What the binder reads on this target

The surface covered by this antibody is a stretch of helix, the short loop that follows it and the start of a strand. It mixes greasy, aromatic, polar and charged side chains, so no single kind of contact suits all of it. The target is the PAS/PAC sensor-containing diguanylate cyclase/phosphodiesterase from Nitritalea halalkaliphila, and the binder is an antibody Fv, a heavy-chain and a light-chain variable domain. All structures and binding outcomes here are computer predictions, not laboratory measurements. Residues are numbered sequentially along each chain shown.

Target sequence: MLGQLFFRVNSEEELAKSRVLLENLFRNSGSLVYIKDLQGRYQEVNPKWTATTGLSPQDVYQKTDAELFPEEIAAQFMYYDTRVRTHAETLEVEEILEQENSKDTRYFISIKFPLYDGVQTMIGTGASPQKSPTENG

Starting design: VH: EVQLVESGGGLVQPGGSLRLSCAASGYTFTNNIINWVRQAPGKGLEWVGWISPKTGRATYAADFKRRFTFSLDTSKSTAYLQMNSLRAEDTAVYYCAKGPSPSPSKEDNLFVWGQGTLVTVSS VL: DIQLTQSPSSLSASVGDRVTITCSASQDVYGVLNWYQQKPGKAPKVLIYFNSKLQSGVPSRFSGSGSGTDFTLTISSLQPEDFATYYCQQLLDPPLTFGQGTKVEIK

On the target, the helical part of the patch lies between Ala66 and His87, the loop spans Ala88 to Thr90, and the strand contributes Leu91 to Glu94. The heavy chain sits mainly over Arg83, His87 and the loop and strand, while the light chain covers the helix around Ala75, Tyr79 and Thr82. Each variant below changes the best design so far, which at the outset is the starting design.

What happens with phenylalanine in place of heavy-chain Ile33 and tyrosine in place of light-chain Phe50? Ile33 packs against target Arg83 and His87; Phe50 rests on Ala75, Gln76 and Tyr79. The pair is predicted to diminish binding severely, so the best design so far stays unchanged. The model cannot place either new side chain reliably, so the contacts offer no explanation, and the two swaps cannot be told apart.

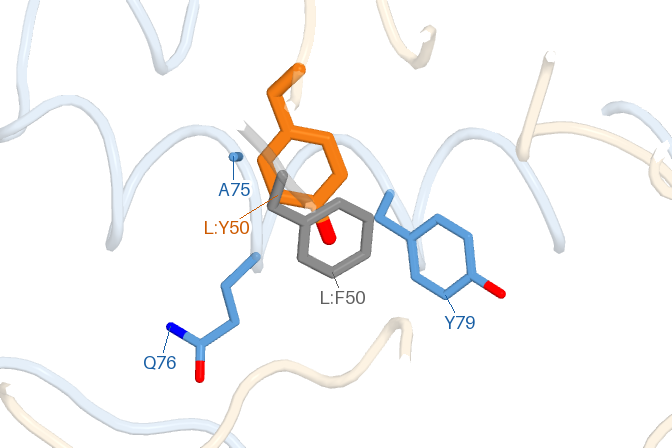
Light-chain tyrosine in place of Phe50 near target Ala75, Gln76 and Tyr79, with the old side chain gray, the new one orange and the target's residues blue. Dashes in these pictures mark polar contacts in a single prediction; the discussion ignores those that don't recur across predictions.

What if the same light-chain position takes an acid, aspartate in place of Phe50? The phenylalanine still covers target Ala75, Gln76 and Tyr79. Predicted affinity decreases greatly, and the swap is dropped. Again there is no trustworthy placement to inspect. A likely reason is that a small, charged side chain cannot replace the broad greasy surface of phenylalanine.

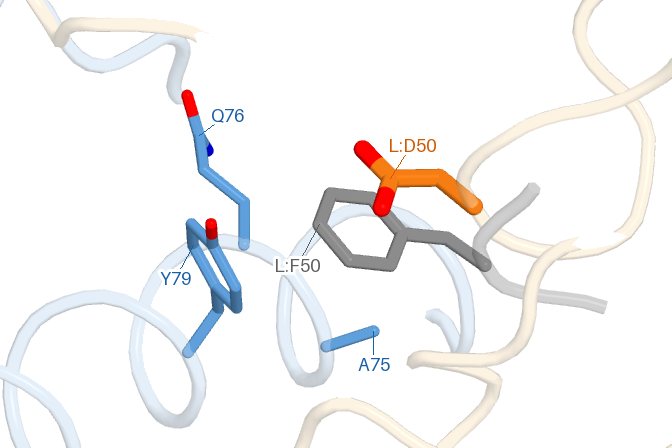
Light-chain aspartate in place of Phe50, shown with target Ala75, Gln76 and Tyr79.

How does glycine in place of heavy-chain Ser101 fare? The serine makes only slight contact with target Tyr80 and Arg83. The swap is predicted to be tolerated, with binding about level, and the best design so far is kept. Gly101 gains a backbone hydrogen bond to Tyr80, while heavy-chain Pro102 loses its packing there. Such offsetting changes may explain the level result.

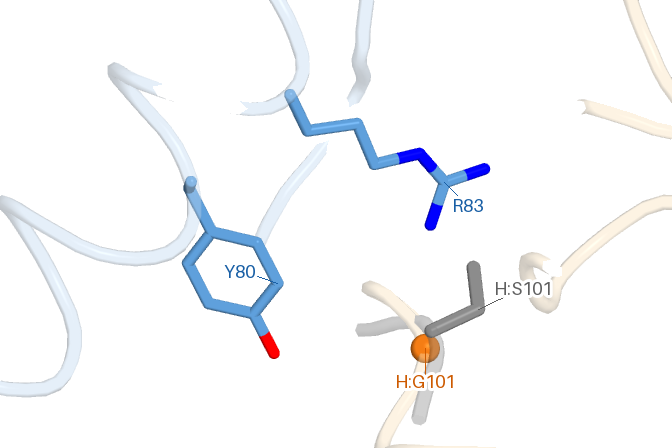
Heavy-chain glycine in place of Ser101, with target Tyr80 and Arg83.

Would a larger, aromatic side chain suit the light chain's third loop, with phenylalanine in place of Leu91? The leucine packs on target Tyr79. The swap is predicted to be damaging, and Leu91 remains. The new side chain has no dependable modelled position; its extra bulk may be hard to fit, but the contacts cannot confirm that.

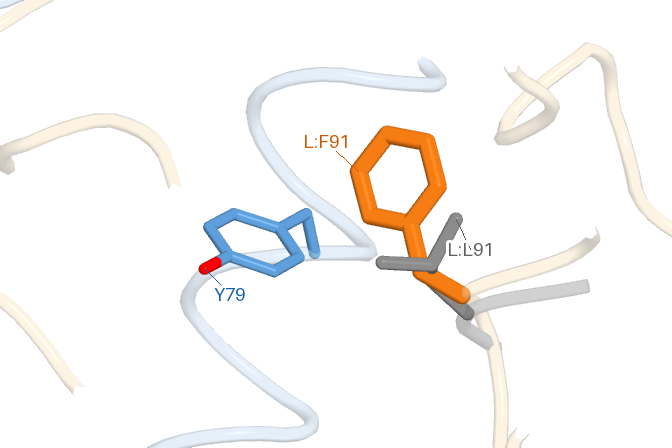
Light-chain phenylalanine in place of Leu91, beside target Tyr79.

Now two swaps in the heavy chain's first loop: glutamine in place of Asn31 and valine in place of Ile33. What do they do? Asn31 gives a backbone hydrogen bond to target Arg83, and Ile33 packs on Arg83 and His87. Together they are predicted to boost binding, and this variant becomes the best design so far. Both positions keep their old contacts. Elsewhere, the side chain of heavy-chain Lys54 gains a hydrogen bond to the backbone of Thr90, and Ser101 gains a backbone hydrogen bond to Tyr80. These additions may account for the gain, but the credit cannot be divided between the swaps.

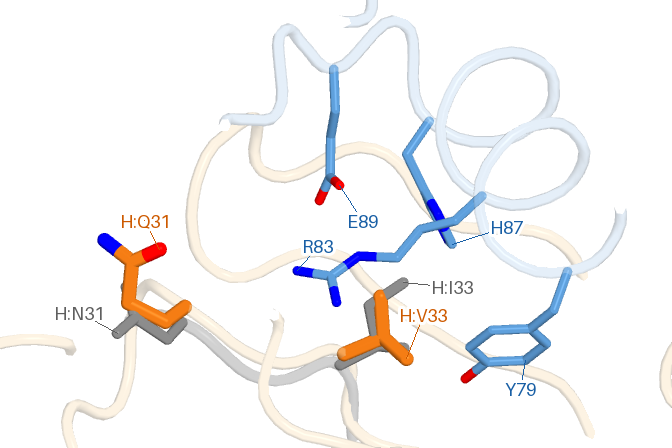
Heavy-chain glutamine in place of Asn31 and valine in place of Ile33, with target Tyr79, Arg83, His87 and Glu89.

What does leucine do in place of heavy-chain Trp50? The tryptophan spreads over target Tyr79, Thr82, Arg83, Thr86 and His87, and also hydrogen-bonds to His87. Predicted affinity decreases, so Trp50 stays. Leu50 packs only on His87, and light-chain Pro94 loses its packing on Thr82. The likely reason is size: leucine is too small to cover what tryptophan covers, and it cannot form the hydrogen bond.

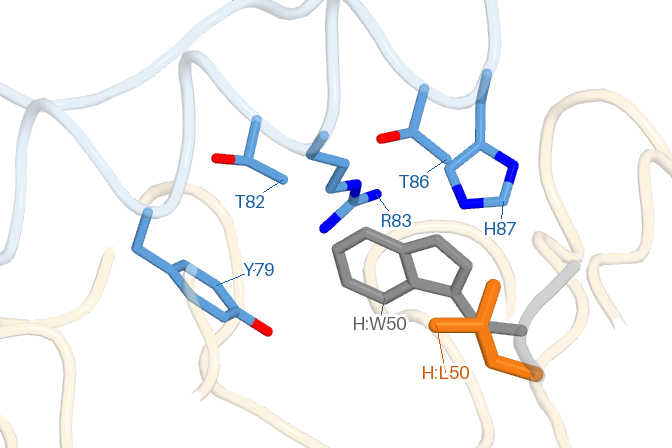
Heavy-chain leucine in place of Trp50, with target Tyr79, Thr82, Arg83, Thr86 and His87.

Consider asparagine in place of heavy-chain Thr59, which just grazes target Thr86. Does it matter? The swap is predicted to be advantageous, and it is carried forward into the best design so far. Asn59 now packs properly on Thr86, probably because its side chain is a little larger while remaining polar.

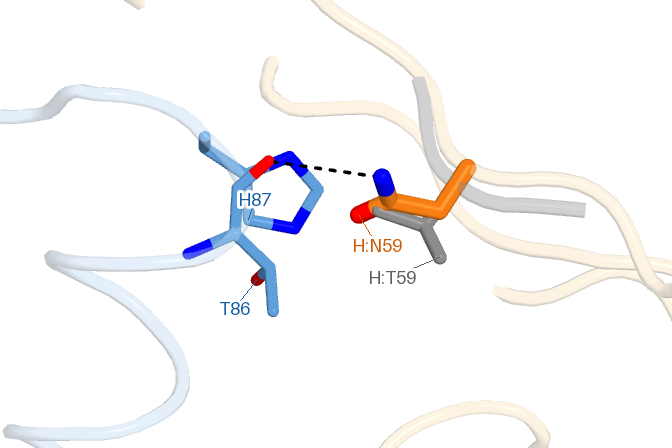
Heavy-chain asparagine in place of Thr59, near target Thr86 and His87.

What follows from tyrosine in place of heavy-chain Pro102 together with phenylalanine in place of light-chain Leu91? Pro102 packs on target Val93 and shares a backbone-to-backbone hydrogen bond with Glu94; Leu91 packs on Tyr79. The variant is predicted to diminish binding drastically and is set aside. Neither new side chain is placed with confidence. Phe91 alone was already predicted to be damaging, so it may contribute here, but what Tyr102 adds is unclear.

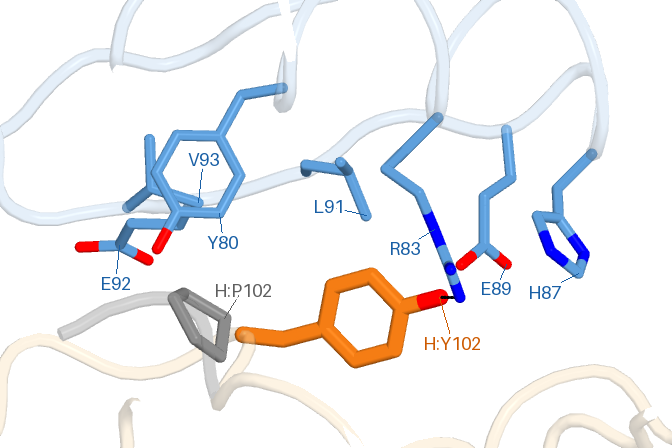
Heavy-chain tyrosine in place of Pro102, with target Tyr80, Arg83, His87, Glu89, Leu91, Glu92 and Val93.

Suppose serine goes in place of heavy-chain Arg57 and isoleucine in place of heavy-chain Pro102. Arg57 packs on target His87 and Ala88, and Pro102 makes the contacts with Val93 and Glu94 just described. What is the result? Predicted affinity decreases, and neither swap is kept. Ile102 retains both of proline's contacts, and Ser57 gains a backbone hydrogen bond to His87 while losing Ala88. Heavy-chain Val33 loses its packing on His87, which may contribute, but this variant cannot say which swap is responsible.

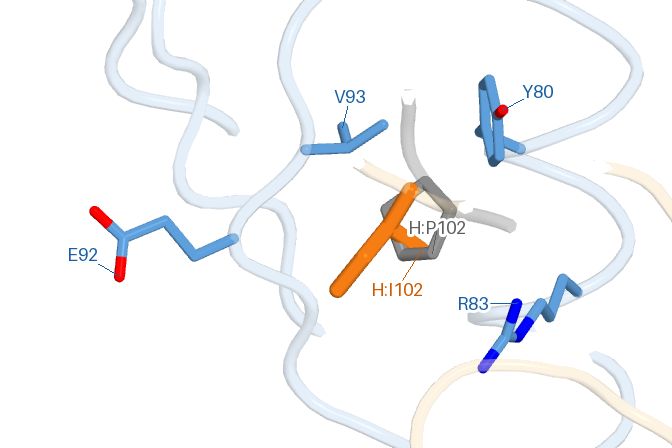
Heavy-chain isoleucine in place of Pro102, with target Tyr80, Arg83, Glu92 and Val93.

What if serine in place of heavy-chain Arg57 is made alone? The arginine packs on target His87 and Ala88. On its own, this swap is predicted to be tolerated, neither better nor worse to any clear degree, and the best design so far is unchanged. Ser57 makes a backbone hydrogen bond to His87, which may offset the lost packing on Ala88. By inference, the cost in the preceding pair comes from Ile102 or from the combination.

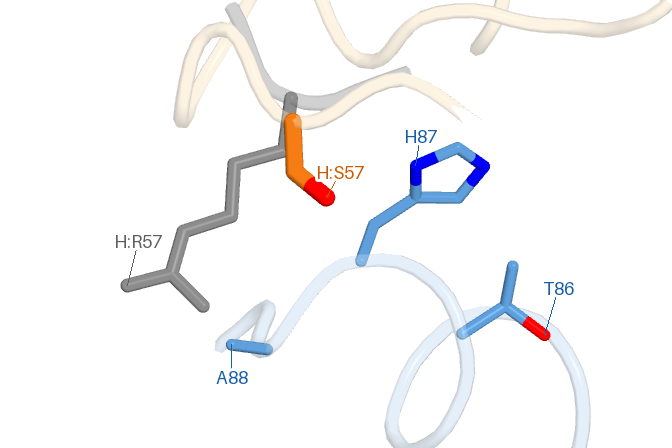
Heavy-chain serine in place of Arg57, with target Thr86, His87 and Ala88.

Does serine in place of heavy-chain Pro104 change anything? The proline just brushes target Glu94. Predicted binding holds steady, so the swap is not carried forward. Ser104 touches Glu94 just as lightly, and a side chain with so little contact probably has little to lose.

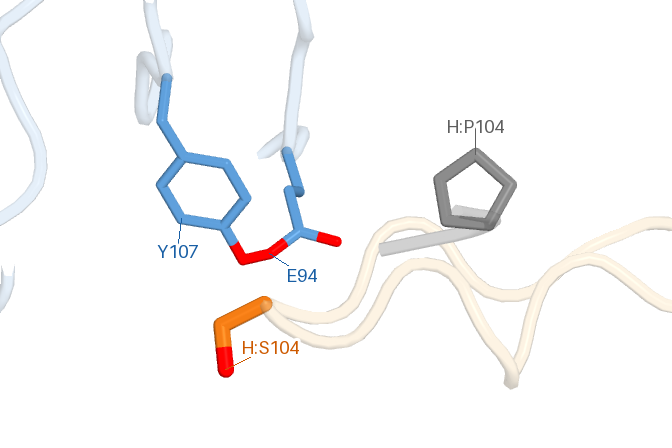
Heavy-chain serine in place of Pro104, with the old binder laid onto the new pose, near target Glu94 and Tyr107.

How about phenylalanine in place of heavy-chain Asn32, a residue with only marginal contact to target Arg83? The swap is predicted to be damaging, and Asn32 is retained. Phe32 meets Arg83 just as marginally. Nearby, packing on Glu89 passes from heavy-chain Ser52 to Lys54, but these contacts do not clearly explain the loss.

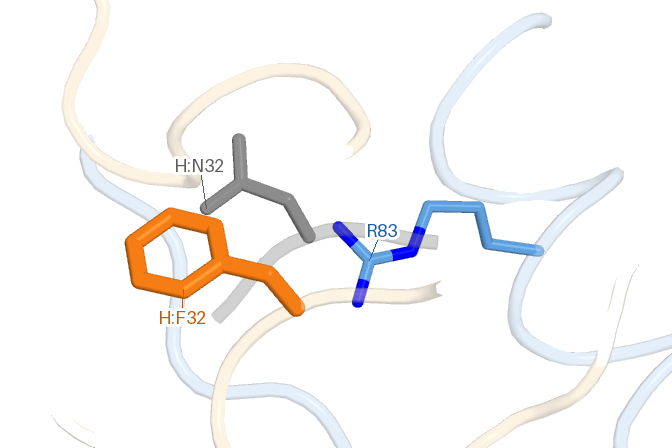
Heavy-chain phenylalanine in place of Asn32, beside target Arg83.

What does a negative charge do in the heavy chain's third loop, with aspartate in place of Gly99? The glycine lightly touches target Tyr79. The swap is predicted to boost binding, and it joins the best design so far. Asp99 packs on and hydrogen-bonds to Tyr79 and forms a salt bridge with Arg83. Opposite charges attract, so that new pairing is a likely source of the gain, even though heavy-chain Pro100 gives up its packing on Tyr79.

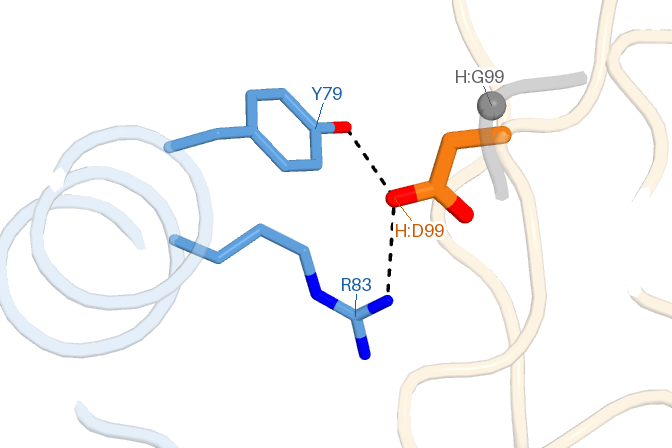
Heavy-chain aspartate in place of Gly99, with target Tyr79 and Arg83.

And valine in place of heavy-chain Thr55? The threonine's side chain hydrogen-bonds to the backbone of target His87, and it packs on Glu89. The swap is predicted to be tolerated, with no clear change, and Thr55 stays. Val55 keeps the packing but cannot form the hydrogen bond; the side chain of heavy-chain Arg57 now makes one to the backbone of His87, which may compensate.

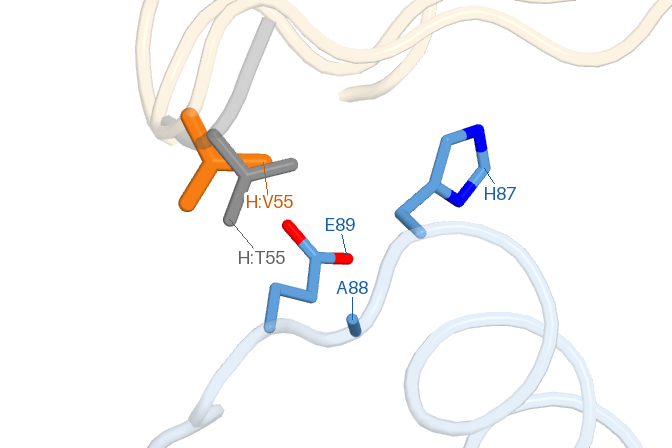
Heavy-chain valine in place of Thr55, with target His87, Ala88 and Glu89.

The best design overall is therefore the one carrying Gln31, Val33, Asn59 and Asp99 in its heavy chain, with the light chain unchanged. It is predicted to bind far better than the starting design.

Final design: VH: EVQLVESGGGLVQPGGSLRLSCAASGYTFTQNVINWVRQAPGKGLEWVGWISPKTGRANYAADFKRRFTFSLDTSKSTAYLQMNSLRAEDTAVYYCAKDPSPSPSKEDNLFVWGQGTLVTVSS VL: DIQLTQSPSSLSASVGDRVTITCSASQDVYGVLNWYQQKPGKAPKVLIYFNSKLQSGVPSRFSGSGSGTDFTLTISSLQPEDFATYYCQQLLDPPLTFGQGTKVEIK

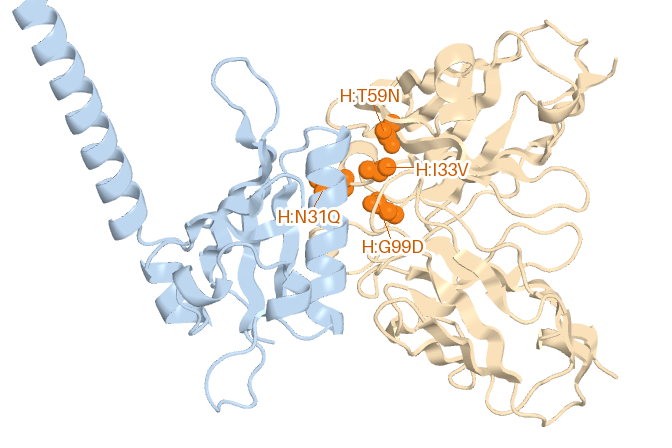
The whole final complex, with the target pale blue, the binder pale orange, and the side chains that differ from the starting design as orange spheres.

What, then, does this target want from a binder? The predictions favor a broad aromatic side chain at heavy-chain 50, where tryptophan spans Tyr79 to His87, and an acid at heavy-chain 99 to pair with Arg83 and Tyr79. They favor asparagine at heavy-chain 59 against Thr86, and Gln31 with Val33 in the first loop, though those two were only tried together. Proline looks best kept at heavy-chain 102, although its replacements came only alongside other swaps. On the light chain, they favor phenylalanine at 50 and leucine at 91, both against Tyr79. Heavy-chain 55, 57, 101 and 104 look more forgiving of the single swaps tried. The predictions advise against aspartate at light-chain 50, phenylalanine at light-chain 91 or heavy-chain 32, and a smaller side chain such as leucine at heavy-chain 50. Tyrosine at light-chain 50 and phenylalanine at heavy-chain 33 remain doubtful, since they failed as a pair.